Substitutions in an antibody Fv modelled against a YybH family protein

The target is a YybH family protein from Actinomycetes.

Target sequence (residues cited without a prefix): MLDTVYEPEAVFVRRDGVRVSGAERRAANAGILALGRPIEVTPRQVHVAGDLALLIVDWSIEGHLAATATDVAKRGEDGLWRYVIDNPFGIDAP

Starting Fv (heavy chain H: and light chain L:, each numbered sequentially): VH: QVQLLESGGKLVKPGGSLRLSCAASGFTFSDSHMIWIRQAPGKGLEWISYISSSSKTIIYADSLMGRFTISRDNAKNSLYLQMNSLRTEDTAVYYCARRKDIRINSPGENDDLFHWGQGTLVTVSS VL: DIVMTQSPLSLPVTPGEPASISCRSSQSLLNPLGVMLLEWYLQKPGQSPQLLIYLASNRASGVPDRFSGSGSGTDFTLKISRVEAEDAGVYYCMQSLGYPLTFGGGTKVEIK

Folding the sequences together gives this model.
Amino acid sequence: MLDTVYEPEAVFVRRDGVRVSGAERRAANAGILALGRPIEVTPRQVHVAGDLALLIVDWSIEGHLAATATDVAKRGEDGLWRYVIDNPFGIDAP
Amino acid sequence: QVQLLESGGKLVKPGGSLRLSCAASGFTFSDSHMIWIRQAPGKGLEWISYISSSSKTIIYADSLMGRFTISRDNAKNSLYLQMNSLRTEDTAVYYCARRKDIRINSPGENDDLFHWGQGTLVTVSS
Amino acid sequence: DIVMTQSPLSLPVTPGEPASISCRSSQSLLNPLGVMLLEWYLQKPGQSPQLLIYLASNRASGVPDRFSGSGSGTDFTLKISRVEAEDAGVYYCMQSLGYPLTFGGGTKVEIK
């Protein structure tokens, strides 16, 4: 259900700093799920300004990687929050 | 100081069974994923099994053909490997190991990423 | 399973000289996040393996800077700029992209 928590044009920031969206972002998410490992996501901080939220998020892929992300979410007209920027490596992105 | 101490390795006959134990200390065992790895005499390293901190994820090497069972007791800080239908090719030093997830944001936390015990020798011979 | 192939199998080295060990994987070790999941280990005689390099090129804490890792995709190299006596042992590459975790066959470094 990762795709249902993202805006269609959401941007994913790769380890090399390249931003991908659309089909490339969905392929990256699908690849993460295909690892078949439990994924945990724990919000550490949430900072809201109007319809925008900055999220500081601890995440892990069991037996693989862990990091602290800096993400941006937007509240839609339906009242639901969806990611618009997925920056999984936070300040350690190149 | 992380310590992993394997025990239970001994000589057994083909077709026999053996249970290995690993006593853990110096870290929070209940938060850690654990691995068994073996090394046949004079040979390379072979991963054989993984168990997550909660035991919800358990993975075995296909070469085991269902003969081994990994388990853990978080209250006793202990990891186990039940080995059944042993064959001569199972002769090896068996290592208990703790594996951390690689941390991208905290490079110092990767210093002891894959901590191995000293191993226990299992010999399967007539 | 991801197959890891190391060369050479045996590497006699004169102290003070450089050494280079090659590791090749049967598929790319780049994960969907752009992270390269390759590690190097040294098993000294009578000891369990110890980590040298993770993420293909990151030196573990306490590992001398004469050790360096490089490469990407399927081809990786460990270099020792000036071999010392304590560097003797068997070197293994390992992929941590997927389970089973798999190791190269090892390279025995011997001091002449």
């Amino acid at each position: 259900m990762l795709d249902t928590v993202y805006e269609p044009e959401a941007v994913f920031v790769r380890r090399d700093g390249v931003r991908v969206s659309g089909a490339e972002r969905r392929a990256a998410n699908a690849g993460i799920l295909a690892l078949g490992r439990p994924i945990e996501v724990t919000p550490r901080q949430v900072h809201v300004a109007g319809d925008l939220a900055l999220l500081i998020v601890d995440w892990s892929i069991e037996g693989h990687l862990a990091a602290t992300a800096t993400d941006v979410a937007k509240r839609g007209e339906d009242g639901l929050w969806r990611y618009v920027i997925d920056n999984p490596f936070g300040i350690d992105a190149p | 100081q992380v310590q992993l101490l394997e025990s239970g390795g001994k000589l057994v006959k083909p077709g026999g069974s053996l249970r290995l134990s690993c006593a853990a200390s110096g870290f929070t065992f209940s938060d850690s994923h654990m691995i068994w790895i073996r090394q046949a005499p004079g040979k390379g390293l072979e991963w054989i099994s993984y168990i997550s901190s909660s035991s919800k994820t358990i993975i075995y090497a296909d070469s085991l053909m269902g003969r081994f069972t990994i388990s853990r007791d978080n209250a006793k800080n202990s990891l186990y490997l039940q080995m059944n239908s042993l064959r001569t090719e199972d002769t090896a030093v068996y290592y208990c190991a703790r594996r951390k997830d690689i941390r991208i944001n905290s490079p110092g936390e990767n210093d002891d990423l894959f901590h191995w015990g000293q191993g226990t020798l299992v010999t399967v011979s007539s | 399973d991801i197959v890891m192939t190391q060369s050479p199998l045996s590497l006699p080295v004169t102290p003070g000289e450089p050494a280079s060990i090659s590791c090749r994987s049967s598929q790319s070790l780049l994960n969907p996040l752009g992270v390269m999941l390759l590690e190097w280990y040294l098993q000294k005689p009578g000891q369990s393996p110890q980590l040298l390099i993770y993420l293909a090129s990151n030196r573990a804490s306490g590992v001398p800077d004469r050790f360096s890792g490089s490469g990407s995709g399927t081809d990786f190299t460990l270099k020792i700029s000036r071999v010392e006596a304590e560097d003797a042992g068997v070197y293994y590459c390992m992929q941590s992209l997927g389970y089973p975790l798999t190791f190269g066959g090892g390279t025995k470094v011997e001091i002449k």

Every structure and binding outcome described here is a computational prediction rather than a measurement.

The first candidate combines H:H33→Y in CDR-H1 with H:D101→E in CDR-H3. H:H33 rests against target E62, while H:D101 hydrogen-bonds to the backbone of G63 and H64 and contacts L65. Calculations indicate that the pair is roughly neutral toward complex formation, so the starting design remains the baseline. The tyrosine adds G63, and the glutamate reaches E62 and keeps the G63 bond. Hydrogen bonds to H64 and from H:T57 to E62 disappear, perhaps offsetting these gains.

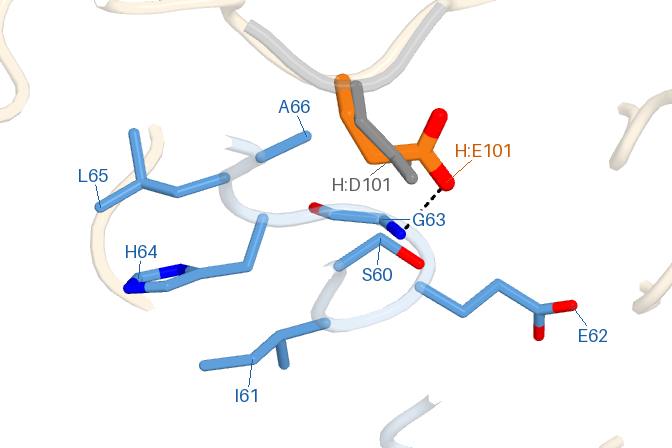
H:D101→E beside target E62 to L65, with the old side chain gray, the new one orange and target residues blue. In every panel, a dashed line is a polar contact in that particular model; the text goes by what most predictions agree on, which may be fewer bonds.

The next candidate carries H:S52→Y, H:D101→F and H:I104→Q. H:S52 grazes E62, H:D101 bonds to the target backbone, and H:I104 lies against R15, A67 and F89 while pairing its backbone with A66. Binding is expected to fall far below the baseline. No reliable pose emerges, so any explanation is tentative, but phenylalanine cannot accept the aspartate's hydrogen bonds and glutamine is a polar replacement for a hydrophobic contact.

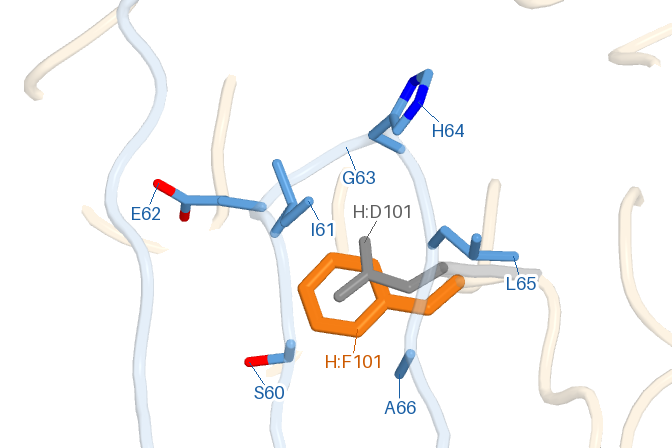
H:D101→F with target S60 to A66.

H:I102→D alters a CDR-H3 residue that contacts L65 and forms backbone hydrogen bonds with H64 and A66. The Fv ends up binding worse in the prediction. The aspartate keeps only the A66 bond, although L:L37 now touches L65. A carboxylate is probably a poor neighbor for this leucine.

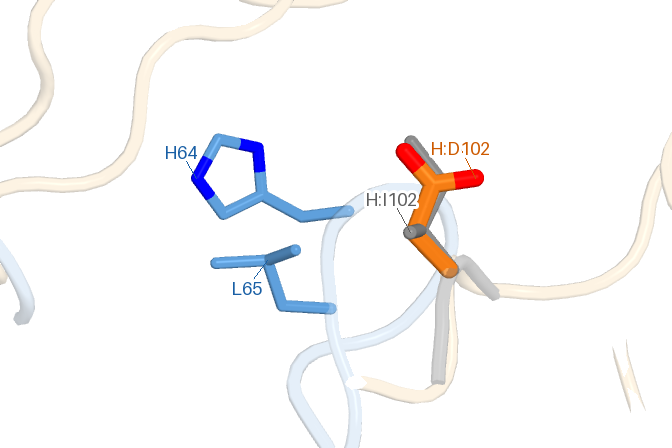
H:I102→D with target H64 and L65.

L:N31→D changes a CDR-L1 residue that hydrogen-bonds to H64. It is predicted to strengthen binding and becomes the baseline. The aspartate retains the bond and also packs against H64. Its shape is nearly that of asparagine, so the benefit plausibly comes from offering the imidazole a charged acceptor.

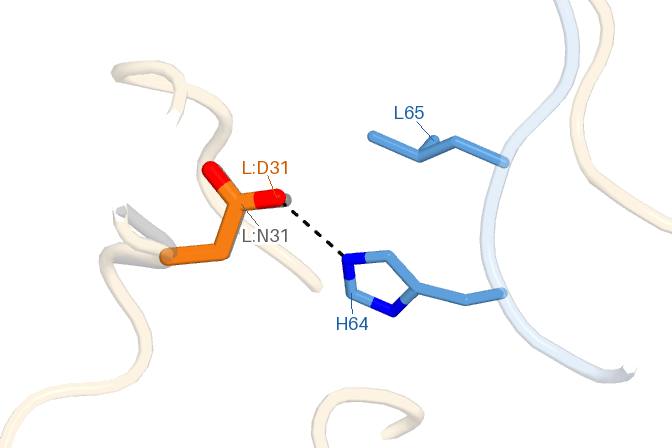
L:N31→D with target H64 and L65.

H:K100→Q, H:D101→E and L:L37→Q are introduced together. H:K100 has no stable target contact, H:D101 engages G63 to L65, and L:L37 in CDR-L1 leans on H64. Predicted affinity is higher than the baseline's, and all three are carried forward. H:Q100 brushes G63, H:E101 extends along E62 to A66 with a bond to the G63 backbone, and L:Q37 stays against H64. H:I104 gains L65, while H:R103 loses A66 and H:N105 its packing on T68. Broader coverage of the loop may help, but H:D101→E brought no net gain alongside H:H33→Y, and no substitution can be credited alone.

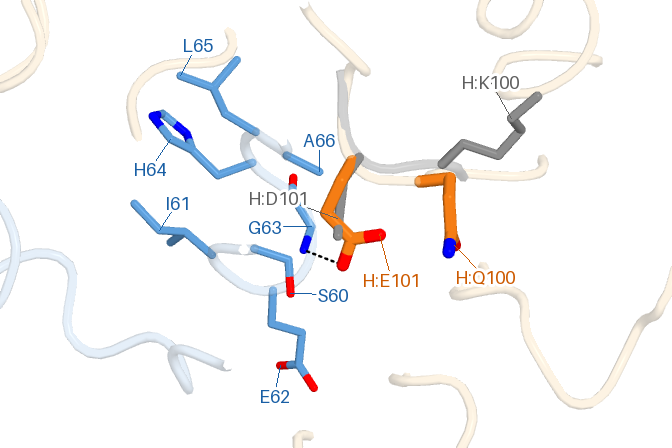
H:D101→E and H:K100→Q with target S60 to A66.

Another candidate pairs L:P32→K with L:L55→F. L:P32 in CDR-L1 sits on helical residues G31 and I32, and L:L55 in CDR-L2 makes no consistent contact. Calculations indicate that the pair strongly disfavors complex formation. The lysine trades I32 for A28. L:F55 and L:L33 reach L65, while H:I102 and H:I104 lose it and H:E101 loses A66. The phenylalanine may crowd CDR-H3 away, and removing proline may loosen CDR-L1.

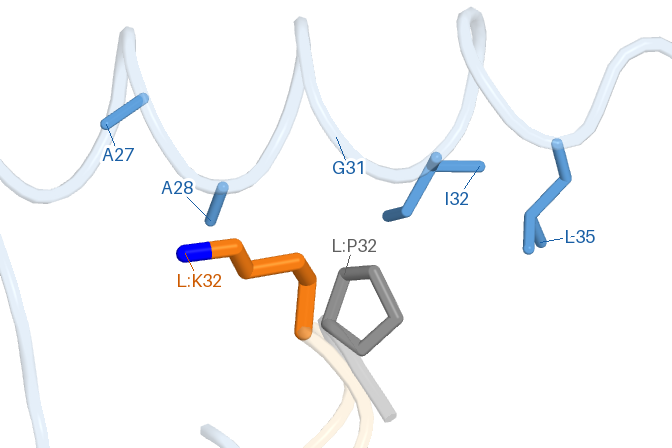
L:P32→K with target A28, G31, I32 and L35.

Next come H:S52→G, at a CDR-H2 residue on the fringe of E62, and L:G34→T, at a CDR-L1 glycine whose backbone bonds to that of D16. With both in place, binding is expected to decrease relative to the baseline. H:G52 remains marginal, while the threonine contacts R14 and D16 and bonds to the backbone of R15 and D16. L:P32 gains L35 and H:N105 regains T68, but L:L33 loses P88. The added contacts do not explain the decline, though a branched residue may strain a turn suited to glycine.

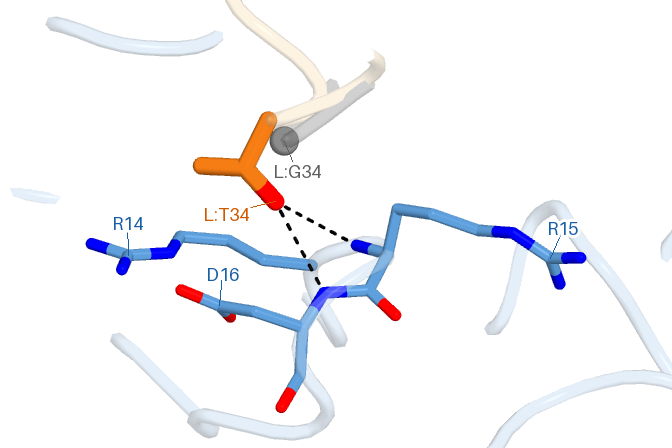
L:G34→T with target R14, R15 and D16.

H:E101→Y, L:L33→W and L:V35→Q form the following candidate. H:E101 runs along E62 to A66. In CDR-L1, L:L33 nestles among F12, I32, W59, P88 and F89 with a backbone bond to R15, and L:V35 touches R15, L65 and F89. The Fv is predicted to bind far worse, and its position on the target is uncertain. Tryptophan may overfill the hydrophobic pocket, glutamine may be too polar beside it, and tyrosine removes the carboxylate that bonded to G63.

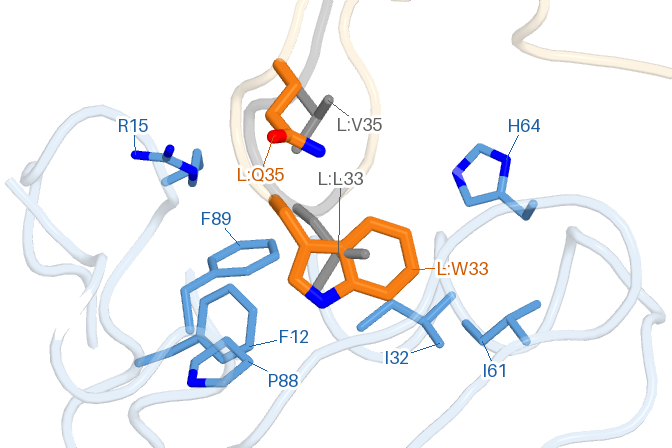
L:L33→W and L:V35→Q with target F12, R15, I32, P88 and F89.

H:S53→K changes a CDR-H2 residue with no lasting target contact. It is predicted to leave binding essentially unchanged and is not adopted. The lysine also stays clear of the target, which likely explains why its charge matters little.

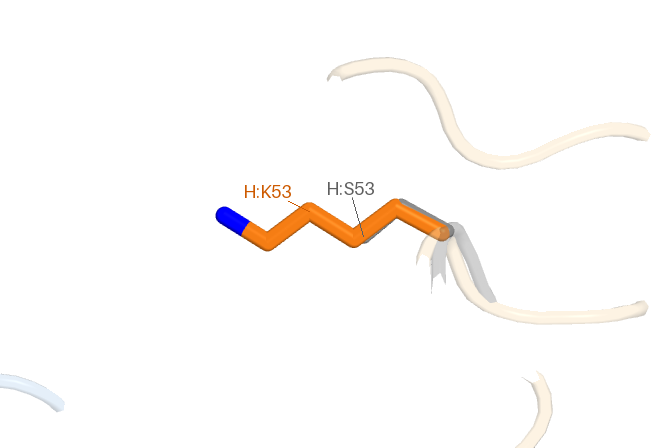
H:S53→K, with no target residue near enough to be drawn.

Within CDR-H3, H:I104→Y is combined with H:L113→A. H:I104 contacts L65, A67 and F89 and pairs its backbone with A66, whereas H:L113 does not engage the target. Predicted affinity is higher, and this candidate becomes the baseline. The tyrosine keeps those interactions and adds R15, while H:A113 remains uninvolved. A66 packing passes from H:E101 to H:R103, and H:N105 exchanges bonds to the T68 and F89 backbone for a different bond to T68. An aromatic ring plausibly suits the space between R15 and F89, though an indirect effect of the alanine cannot be excluded.

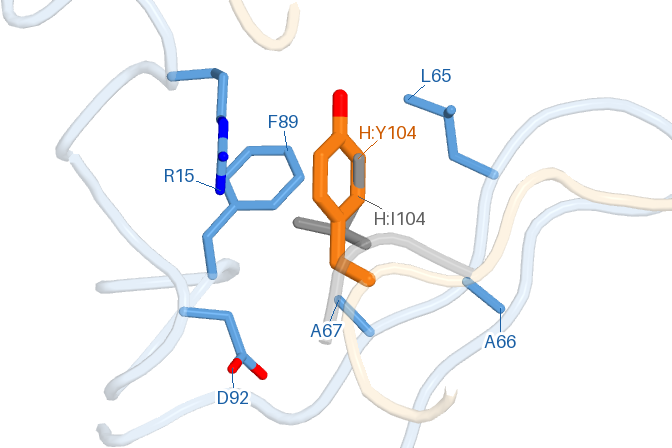
H:I104→Y with target R15, L65, A67 and F89.

A further candidate carries L:L33→S, L:G34→W and the reversion L:Q37→L. L:L33 fills the hydrophobic pocket, L:G34 skims R14 to D16, and L:Q37 rests on H64. Calculations indicate that the set strongly disfavors complex formation. The serine keeps F12, F89 and the R15 backbone bond but loses I32, W59 and P88. The tryptophan lies against R14 and D16, and L:L37 still meets H64. An underfilled pocket is a likely contributor.

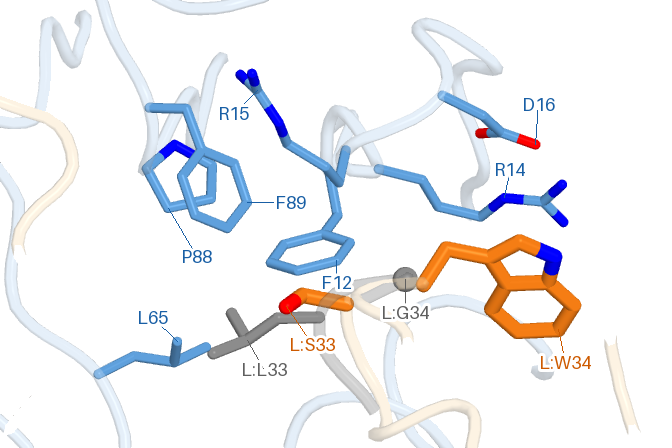
L:L33→S and L:G34→W with target F12, R14 to D16, P88 and F89.

L:V35→I is paired with L:L55→G. L:V35 contacts R15, L65 and F89, and in the current baseline L:L55 also reaches L65. Binding is expected to decrease. The isoleucine has the same partners as valine, but the glycine has none. L:L33 picks up L65, H:I102 loses it, and L:D31 no longer packs against H64. Disturbed packing around L65 may be responsible.

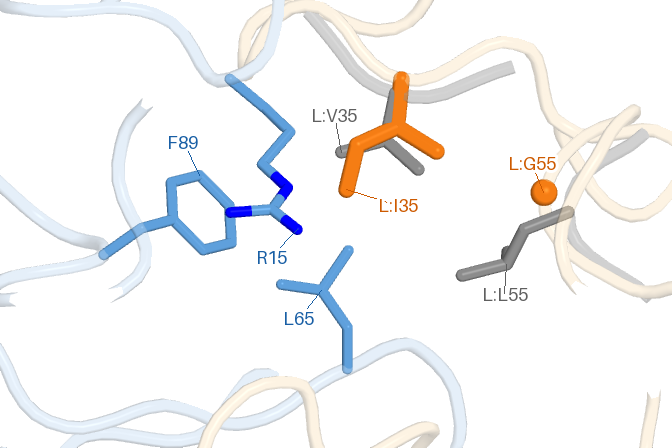
L:V35→I and L:L55→G with target R15, L65 and F89.

The next set is H:I102→L, L:L33→M and L:G98→D. H:I102 touches L65 and pairs with the H64 and A66 backbone, L:L33 occupies the pocket, and L:G98 in CDR-L3 lies at the edge of R37. The Fv ends up binding far worse in the prediction. H:L102 keeps the backbone bonds but loses L65. The methionine reaches I61 at the expense of F12 and P88, and the aspartate still only grazes R37. Hydrophobicity alone seems insufficient, and side-chain shape probably matters too.

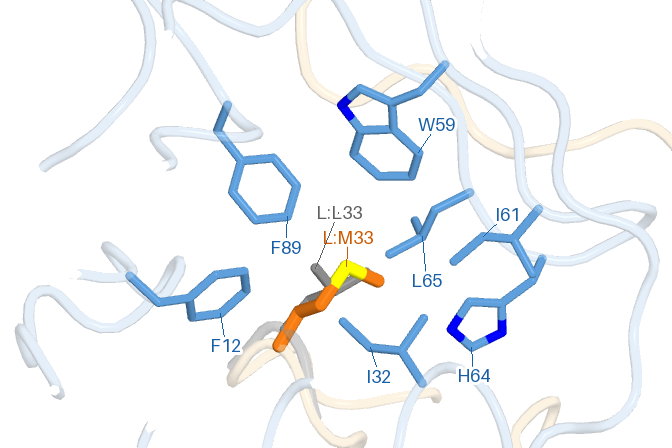
L:L33→M with target F12, I32, W59, I61 and F89.

H:R103→L, L:P32→V and L:G34→Y replace, respectively, a CDR-H3 contact with A66, a contact with G31 and I32, and a slight contact with R14 to D16. They are predicted to weaken binding greatly. The leucine scarcely reaches A66, the valine keeps the proline's partners, and the tyrosine meets R14, its backbone bonding to R15. H:N105 loses its T68 bond and L:L33 loses P88. Replacing both proline and glycine may reshape the loop that positions L:L33.

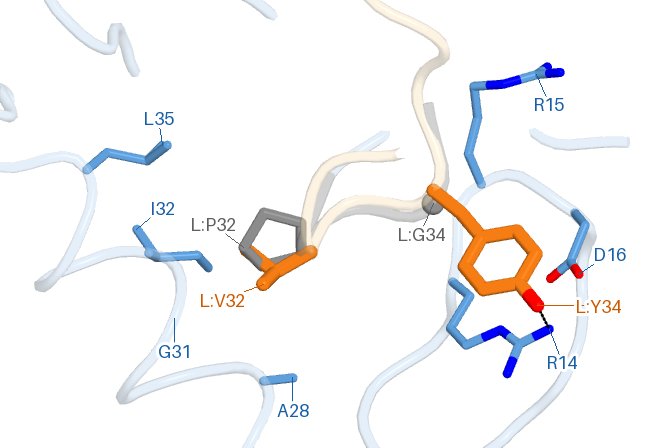
L:P32→V and L:G34→Y with target R14 to D16, G31 and I32.

H:Y104→F removes the hydroxyl from the ring that contacts R15, L65, A67 and F89. Predicted affinity is similar to the baseline's, and the tyrosine is retained. Phenylalanine makes the same contacts and keeps the A66 backbone bond, suggesting that the hydroxyl contributes little.

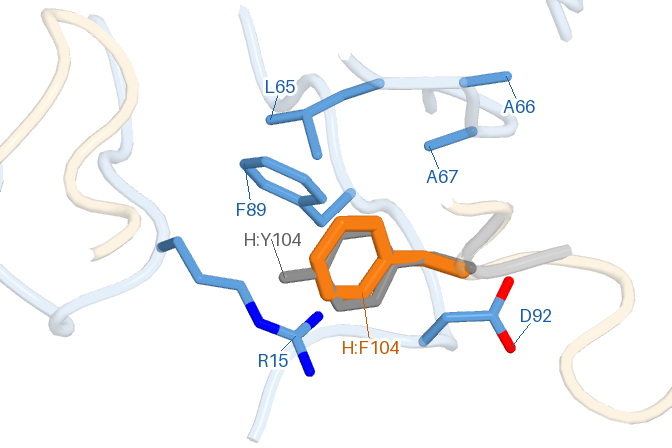
H:Y104→F with target R15, L65, A67 and F89.

The best design overall carries H:K100→Q, H:D101→E, H:I104→Y, H:L113→A, L:N31→D and L:L37→Q. It is predicted to bind far better than the starting Fv, with a confidently modelled interface.

Final sequences: VH: QVQLLESGGKLVKPGGSLRLSCAASGFTFSDSHMIWIRQAPGKGLEWISYISSSSKTIIYADSLMGRFTISRDNAKNSLYLQMNSLRTEDTAVYYCARRQEIRYNSPGENDDAFHWGQGTLVTVSS VL: DIVMTQSPLSLPVTPGEPASISCRSSQSLLDPLGVMQLEWYLQKPGQSPQLLIYLASNRASGVPDRFSGSGSGTDFTLKISRVEAEDAGVYYCMQSLGYPLTFGGGTKVEIK

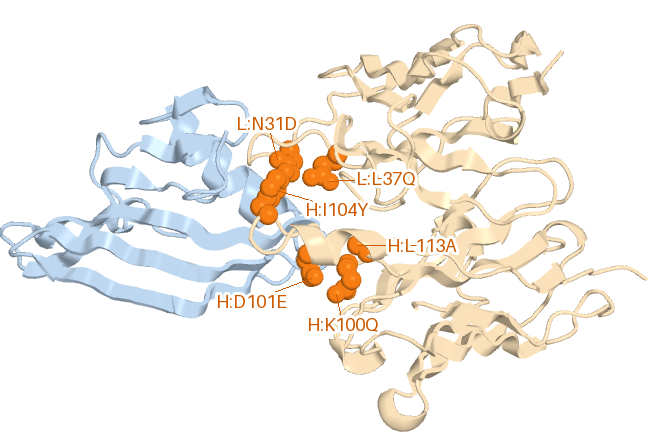
The final complex, with the target pale blue, the Fv pale orange and side chains that differ from the start as orange spheres.

The predictions favor a binder that pairs its CDR-H3 backbone with target H64 and A66 and surrounds L65 with hydrophobic side chains, namely H:I102, L:V35, L:L55 and a tyrosine or phenylalanine at H:104 that also meets R15 and F89. They favor leucine at L:33 for the pocket of F12, I32, W59, P88 and F89, flanked by L:P32 and L:G34. The polar edge suits aspartate at L:31 beside H64 and an acidic residue at H:101 facing the G63 backbone. H:Y50 and H:T57 bond to E62, H:N105 bonds to A67 and T68, and L:L97 and L:Y99 meet R37, although these positions are not varied.

Aspartate at H:102 is disfavored on its own. Aromatic residues at H:101 and replacements for L:P32, L:L33, L:G34, L:V35 or L:L55 also appear best avoided, with the caveat that each is seen only in combination with other substitutions.